A helical minibinder against ribosomal RNA small subunit methyltransferase D

The binder covers a patch of short helical stretches and neighbouring loops on its target, ribosomal RNA small subunit methyltransferase D from Wohlfahrtiimonas. Nothing here is measured: both structures and outcomes are computed predictions.

The target sequence, possibly one domain of the protein, is MKKTQSHTIRIIGGDYRSRLLTVMDKEGLRPTGNRMRETLFNWLQPIIIGQTCLDLFAGSGALGMEALSRGAKFVTFVEKDREAFATLKQNVMSICKESERYQLLNKDAVQVAALTQAYGVIFLDPPFGLPELLTNALTALQASPHFASVRYLVIERSLAMKIEAIEGFSVHREMNTKESNVSLWVRA

The starting binder, 66 residues long, is DLKEDLEKIKNIMLKILIEFQKFMQKYAKNKKNKEIFKKILKKMIKIMREFQMIALELLKEEEEKQ

A model of the two together, with the target as the first chain:
């Protein structure tokens, strides 16, 4: 039986700076690189404090935990895979002792994207092997009355994937690496 | 109960919406059909949103009767 590899990544800034997150090395579960996360949260710095955030494809929780570390009011973490969710839960609970600042959901991201509460910032970082998840999540979001509250979408995608225009949003910032694009979309 | 029933209906509507989107992506090869399917998808999205608004009103009314 092959052993699933694991390693750690660091929270880059904020109150939890340098704390470690366990990352499962599973097909389709790729952590956002340190440089990309740093740049992304420099973009988000003027807006993240006090926000209610949704980390829709949480994985290890790196994006949502960085948001909490930098002053987000609340983060919902969503992870469908049971093993990845157990790791996520351990990461979040071991670092953030204020349980009122987060919610952990072992659920299908597309089901959660049909929002039942308001969020200001949504992180969409689906596994690259399943590009339809991004499209499906965006459709489910648009079908929710709570989508009107969303001010910011953070989308990571493979460079091979094209995103059609999202009504009411424009790209404010973006960055490419060798294999991915991260974009910050802002409601007009 | 009302809340559970409305949630089940929402999930059915979401599944239908997603399956139609998959059909559109697979079969909308020509430009005319692609535009027609986009219009239909937008209407389906609007219907689901309106359903969820009605569901929220019904749940609020039920709570006020308590």
């Amino acid at each position: 039986m092959k052993k699933t590899q694991s390693h750690t990544i660091r929270i880059i800034g904020g109150d939890y700076r340098s704390r470690l997150l366990t990352v499962m090395d599973k097909e389709g579960l790729r952590p956002t690189g340190n440089r990309m996360r740093e740049t992304l949260f420099n973009w988000l710095q003027p807006i993240i404090i006090g926000q209610t955030c949704l980390d829709l494809f949480a994985g290890s929780g790196a994006l949502g935990m960085e948001a909490l570390s930098r002053g987000a009011k609340f983060v919902t973490f969503v992870e469908k895979d049971r093993e990845a969710f157990a790791t996520l839960k351990q990461n979040v609970m071991s670092i953030c002792k204020e349980s009122e600042r987060y919610q952990l959901l072992n659920k299908d991201a597309v089901q959660v994207a049909a929002l039942t509460q308001a969020y200001g910032v949504i992180f969409l970082d689906p596994p690259f092997g399943l590009p339809e998840l991004l499209t499906n999540a965006l459709t489910a979001l648009q079908a929710s009355p709570h989508f009107a509250s969303v001010r910011y979408l953070v989308i990571e995608r493979s460079l091979a994937m094209k995103i059609e225009a999202i009504e009411g949003f424009s790209v404010h910032r973006e960055m490419n690496t060798k294999e991915s694009n991260v974009s910050l979309w802002v409601r007009a | 109960d009302l809340k559970e029933d409305l949630e089940k209906i929402k999930n059915i509507m979401l599944k239908i919406l997603i399956e139609f989107q998959k059909f559109m992506q697979k079969y909308a090869k020509n430009k005319k059909n692609k535009e027609i399917f986009k219009k239909i998808l937008k209407k389906m999205i609007k219907i689901m949103r309106e359903f969820q608004m009605i569901a929220l009103e019904l749940l609020k009314e039920e709570e006020e009767k308590q």

Target residues named here are all numbered above 100; lower numbers belong to the binder. Binder helix 1 places L14, L17, I18 and Q21 against target V110, Q111, N136, T139 and A140. Helix 2 runs past T139 and Q142 through P145, and its K38 pairs with target E164. Each mutant is made from the baseline, the best design so far.

Compare the L14F, K38Y, I45V mutant with the baseline: which is predicted to bind more tightly?

Result: The baseline, by far. The mutant has no reliable pose. The edits enlarge a leucine lying against V110, Q111 and A140, remove the charge that pairs with E164, and shorten an isoleucine resting on T139, Q142 and A143. Any of these could contribute.

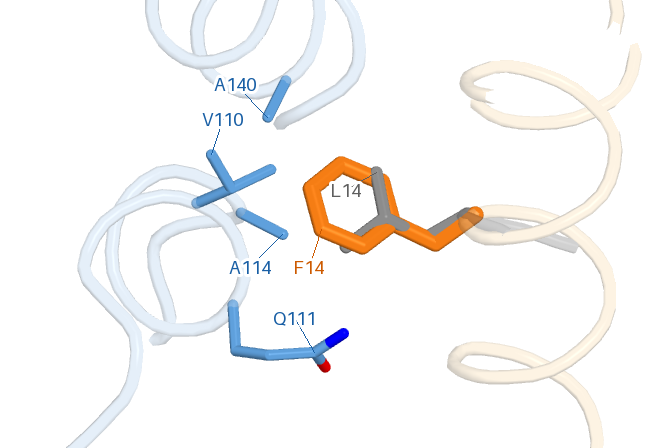
L14F overlaid on the baseline pose near V110, Q111, A114 and A140, with the old side chain gray, the new one orange and target residues blue. Here and below, any dashes link polar atoms that lie close in one sampled model; the text counts only contacts that most of the models share.

Is the predicted effect of L14E and R49G on affinity positive, negative or null?

Result: Strongly negative, and the binder cannot be placed with confidence. Glutamate puts a charge into a largely nonpolar contact. Glycine removes the helix 2 arginine that hydrogen-bonds to the Q142 backbone and lies along A143, S144 and P145. Either could be costly.

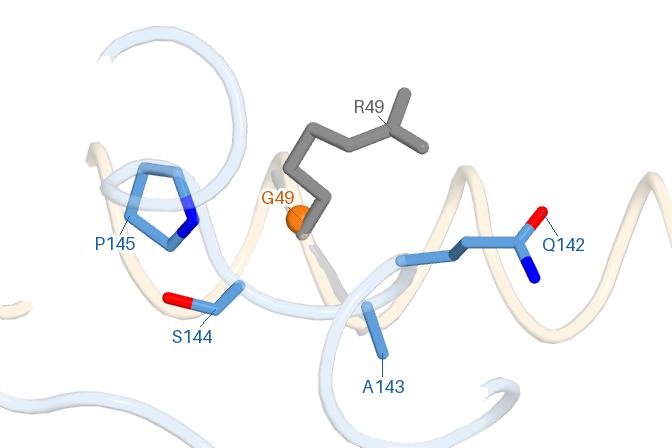
R49G overlaid on the baseline pose beside target Q142, A143, S144 and P145.

Is the K34A, R49K mutant expected to keep, gain or lose binding?

Result: Likely to lose binding. K34 only grazes E164, and alanine makes no lasting contact. K49 retains the charge but touches only P145, losing the Q142 hydrogen bond. This suggests that arginine's reach and guanidinium group matter, although the edits are not separated.

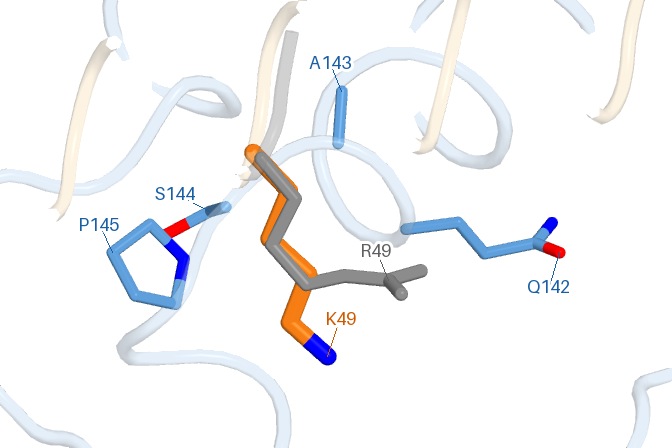
R49K beside target Q142, A143, S144 and P145.

Which should bind more tightly in the model, the I18L, M53I mutant or the baseline?

Result: The mutant, and both edits enter the baseline. On helix 1, L18 keeps N136 and exchanges V110 for T139. On helix 2, I53 meets P145 as methionine did, and L56 joins it. L14 leaves Q111 and R49 leaves P145. The nonpolar side chains may fit better, but neither edit can take sole credit.

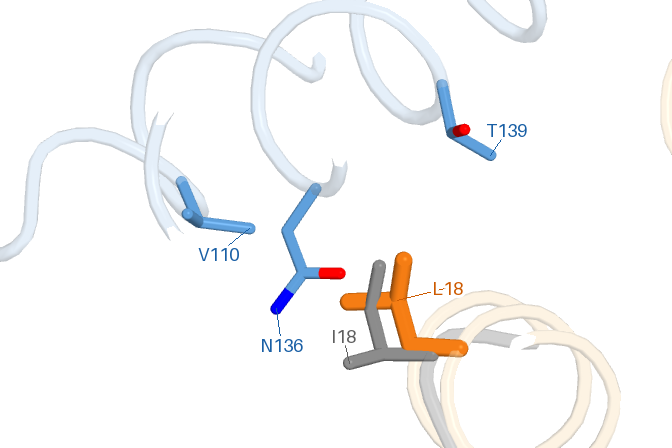
I18L with target V110, N136 and T139.

Is the computed effect of Q52K on affinity positive, negative or null?

Result: Strongly negative, with no dependable pose. Q52, on helix 2, hydrogen-bonds to the A143 backbone and rests against P145. A longer, charged side chain may be hard to accommodate so close to the target loop.

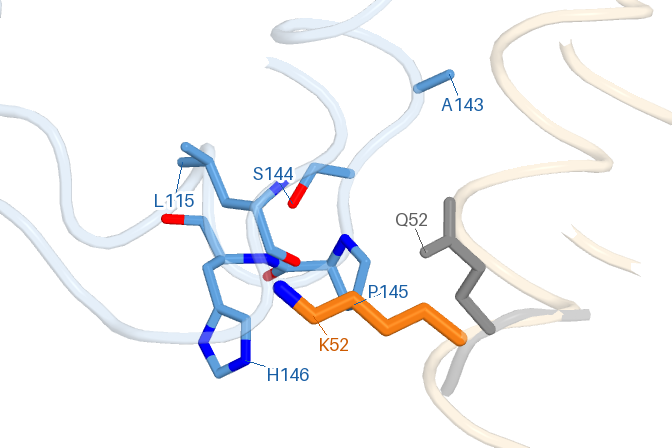
Q52K overlaid on the baseline pose near target L115 and A143 through H146.

Is L14F alone expected to keep, gain or lose binding?

Result: Likely to lose binding. Phenylalanine retains leucine's contact with A140 and reaches V110, but L18 comes away from T139. The larger ring may shift helix 1, costing more than the added contact provides.

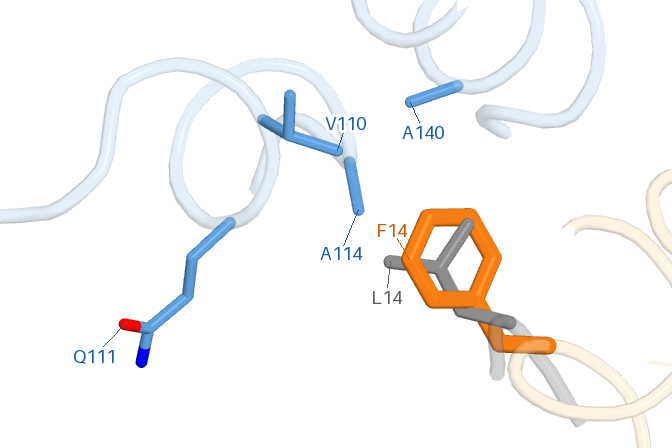
L14F among target V110, Q111, A114 and A140.

Compare the Q25H, K38R mutant with the baseline: which has the tighter predicted binding?

Result: Neither; they look equivalent, and the baseline stays. Histidine only brushes T135, as glutamine did. Arginine preserves the salt bridge to E164, so either positive side chain appears to serve.

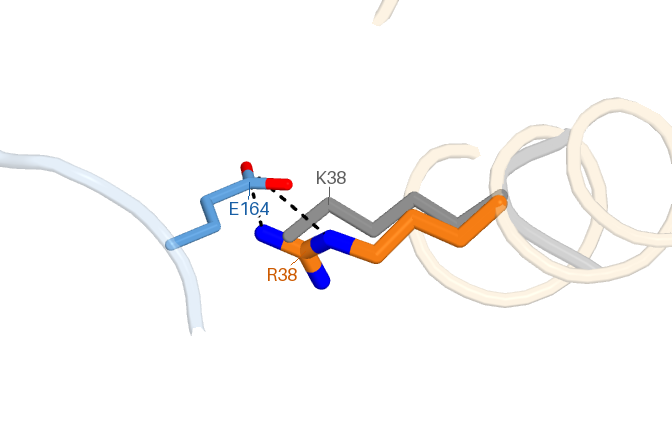
K38R with target E164.

Is the modelled effect of Q52G on affinity positive, negative or null?

Result: Strongly positive, and G52 is carried forward. Glycine gives up the hydrogen bond to A143 and scarcely reaches P145, but the binder backbone at R49 now hydrogen-bonds to the A143 backbone. Removing the side chain probably lets helix 2 settle closer, outweighing glycine's usual cost to a helix. Limited room would also explain the lysine result.

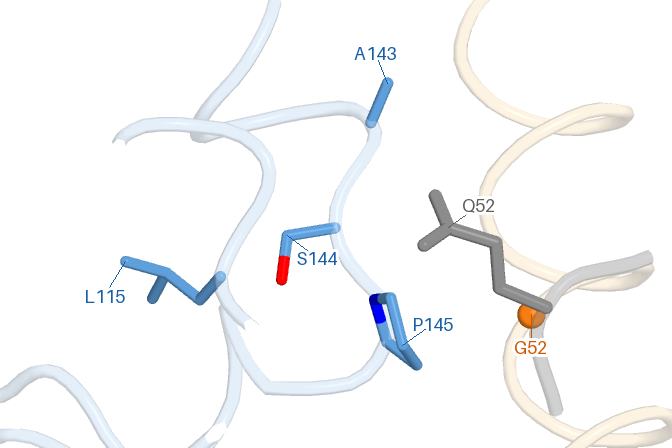
Q52G near target L115, A143, S144 and P145.

Should we expect K10Y to keep, gain or lose binding?

Result: Likely to keep it; the baseline is unchanged. On helix 1, K10 just skims A114 and T116. Tyrosine lies against A114, L115 and P145 and hydrogen-bonds to the backbones of A114 and A143. The contacts do not explain why this brings no gain.

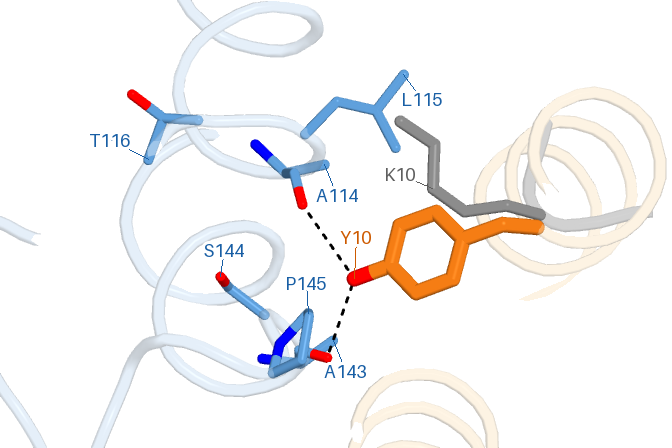
K10Y near target A114, L115, T116, A143, S144 and P145.

Between the L59V mutant and the baseline, which is predicted to bind more tightly?

Result: Neither, so L59 remains. Near the end of helix 2, neither leucine nor valine makes a persistent contact with the target, which fits the lack of effect.

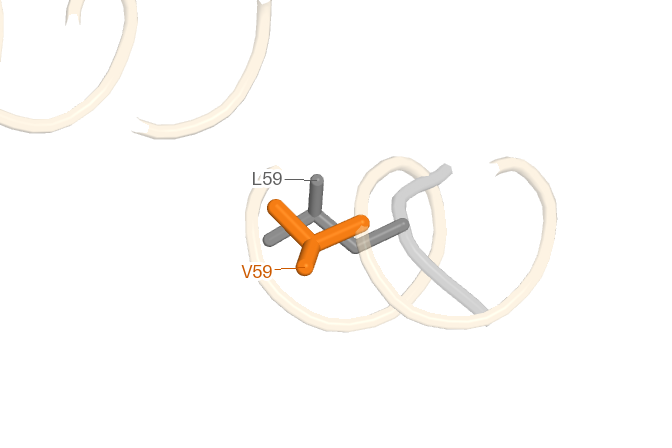
L59V, with no target residue close enough to be drawn.

Together, do L14F, G52L and L56F have a positive, negative or null effect on predicted affinity?

Result: Strongly negative. F14 adds A114 to its A140 contact, and L52, F56 and R49 all rest on P145. However, the backbone hydrogen bond from R49 to A143 and the salt bridge from K38 to E164 disappear. The added bulk plausibly props the binder away, though the blame cannot be divided.

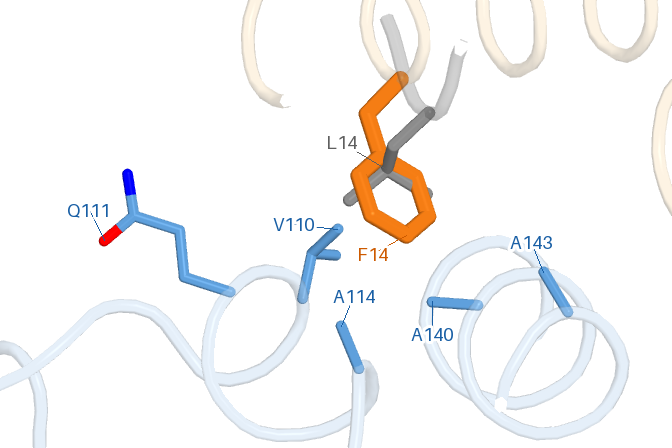
L14F among target V110, Q111, A114, A140 and A143.

Is the N11I, L14I, I53K mutant expected to keep, gain or lose binding?

Result: Likely to lose binding. Helix 1 gains contacts: I11 meets Q111 and L115, which asparagine did little to engage, I14 adds A114, and E7 reaches L115. On helix 2, K53 only grazes P145, while M48 and R49 lose their packing against A143. The losses on helix 2 may outweigh the gains on helix 1.

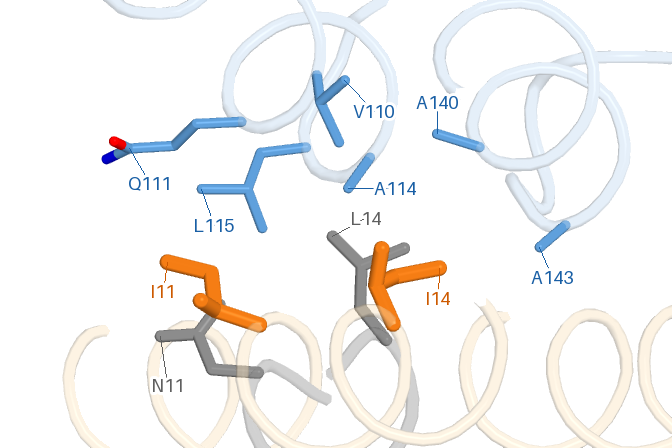
L14I and N11I near target V110, Q111, A114, L115, A140 and A143.

Compare L56F alone with the baseline: which is modelled to bind more tightly?

Result: The baseline, by a wide margin. L56 sits against P145, whereas phenylalanine finds no stable contact here. Aromatic rings often stack well on proline, but this one seems to fit poorly. Even where it touches P145, in the earlier triple mutant, the design fares badly.

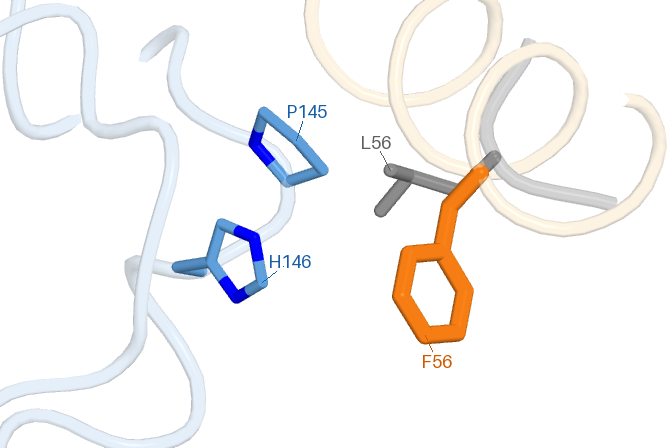
L56F near target P145 and H146.

Is the computed effect of L17D and R49Y on affinity positive, negative or null?

Result: Strongly negative, and no trustworthy pose emerges. Aspartate puts a charge where helix 1 presses a leucine against T139. Tyrosine is unlikely to reproduce arginine's hydrogen bond to the Q142 backbone. Either edit could be responsible.

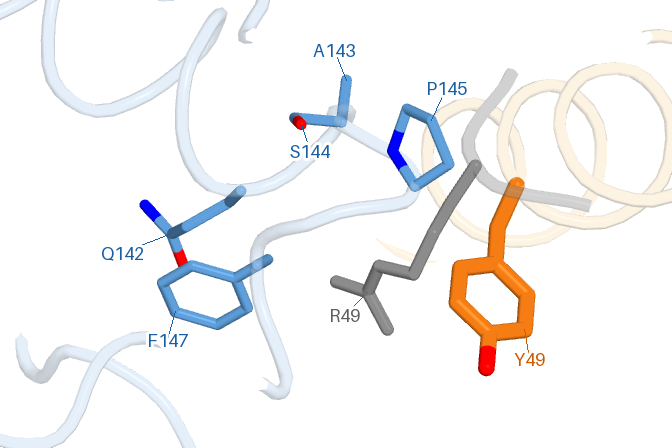
R49Y overlaid on the baseline pose beside target Q142 through P145 and F147.

Is the Q21T, R49Q mutant expected to keep, gain or lose binding?

Result: Likely to lose a great deal. On helix 1, Q21 hydrogen-bonds to N136 and T139, which the shorter threonine hardly reaches. Q49 still bonds to the Q142 backbone and touches A143, but the backbone bond to A143 is gone, and I45 leaves T139. Losing the Q21 bonds is a plausible cause, though R49Q may share the cost.

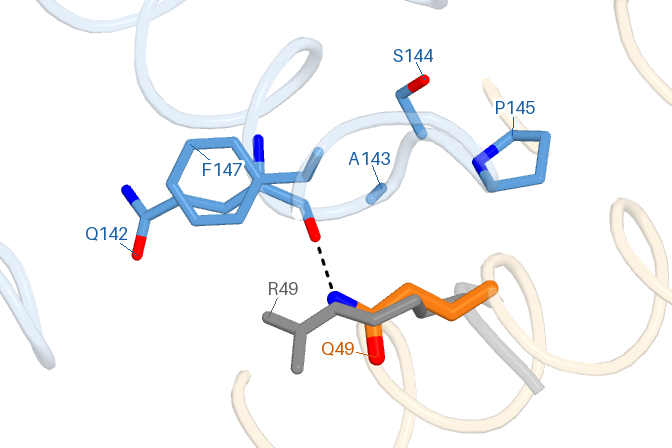
R49Q beside target Q142 through P145 and F147.

Which is predicted to bind more tightly, the Q25N, K38H, R49F mutant or the baseline?

Result: The baseline, by far; the mutant's placement is uncertain. Q25 has only a glancing contact with T135 to lose. Histidine, usually neutral, is a poor partner for E164, and the phenylalanine ring cannot make the hydrogen bond to Q142. These two edits are the likelier causes.

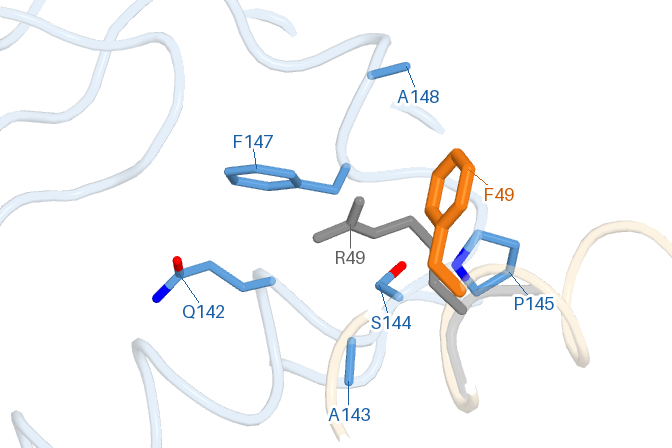
R49F overlaid on the baseline pose near target Q142 through P145, F147 and A148.

Is the predicted effect of K10Y, N11M and M48V on affinity positive, negative or null?

Result: Positive, and all three enter the baseline. Y10 lies against A114 and P145 and hydrogen-bonds to the A143 backbone. M11 loses asparagine's faint contact with Q111, V48 retains methionine's contact with A143, and K46 gains a salt bridge to E167. Since K10Y alone makes no clear difference, the gain presumably needs at least one of the other edits.

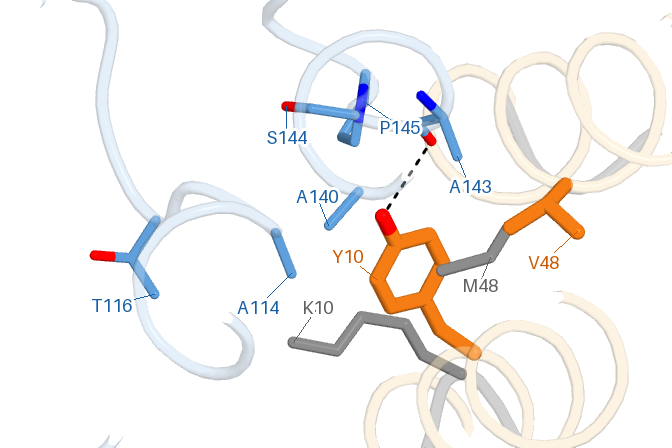
K10Y and M48V near target A114, T116, A140, A143, S144 and P145.

Is L18N expected to keep, gain or lose binding?

Result: Likely to lose much of it. L18 rests on N136 and T139, while asparagine only brushes V110 and N136. Nearby Q21 also loses its packing on T135 and its hydrogen bond to N136. A nonpolar side chain here, like leucine or the original isoleucine, seems to support the neighbouring polar contact.

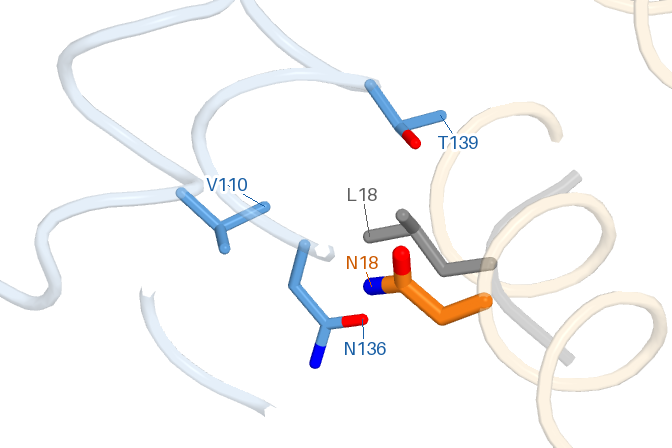
L18N with target V110, N136 and T139.

The best design overall carries K10Y, N11M, I18L, M48V, Q52G and M53I. It is predicted to bind far better than the start, with a confidently modelled interface.

Its sequence is DLKEDLEKIYMIMLKILLEFQKFMQKYAKNKKNKEIFKKILKKMIKIVREFGIIALELLKEEEEKQ

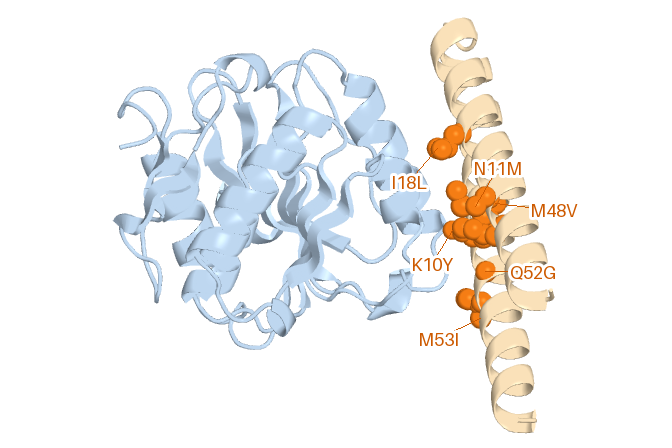
The whole final complex, with the target pale blue, the binder pale orange and side chains that differ from the start as orange spheres.

Against the target helix bearing T135, N136, T139 and A140, the predictions favor leucines at binder positions 14, 17 and 18, with Q21 supplying hydrogen bonds. Along Q142, A143 and P145, they favor aliphatic side chains at 45, 48, 53 and 56, arginine at 49 to bond with the target backbone, and above all glycine at 52, which seems to allow a close approach. Lysine or arginine at 38 pairs with E164, and K46 with E167. Y10 fits beside A114 and P145 but offers no predicted gain alone.

The predictions disfavor phenylalanine at 14 or 56, asparagine at 18 and long side chains at 52. Charges at 14, 17 or 53, a shorter residue at 21 and replacements for R49 also look risky, though each appears only alongside other edits. Overall, the modelled interface rewards a close fit more than added bulk.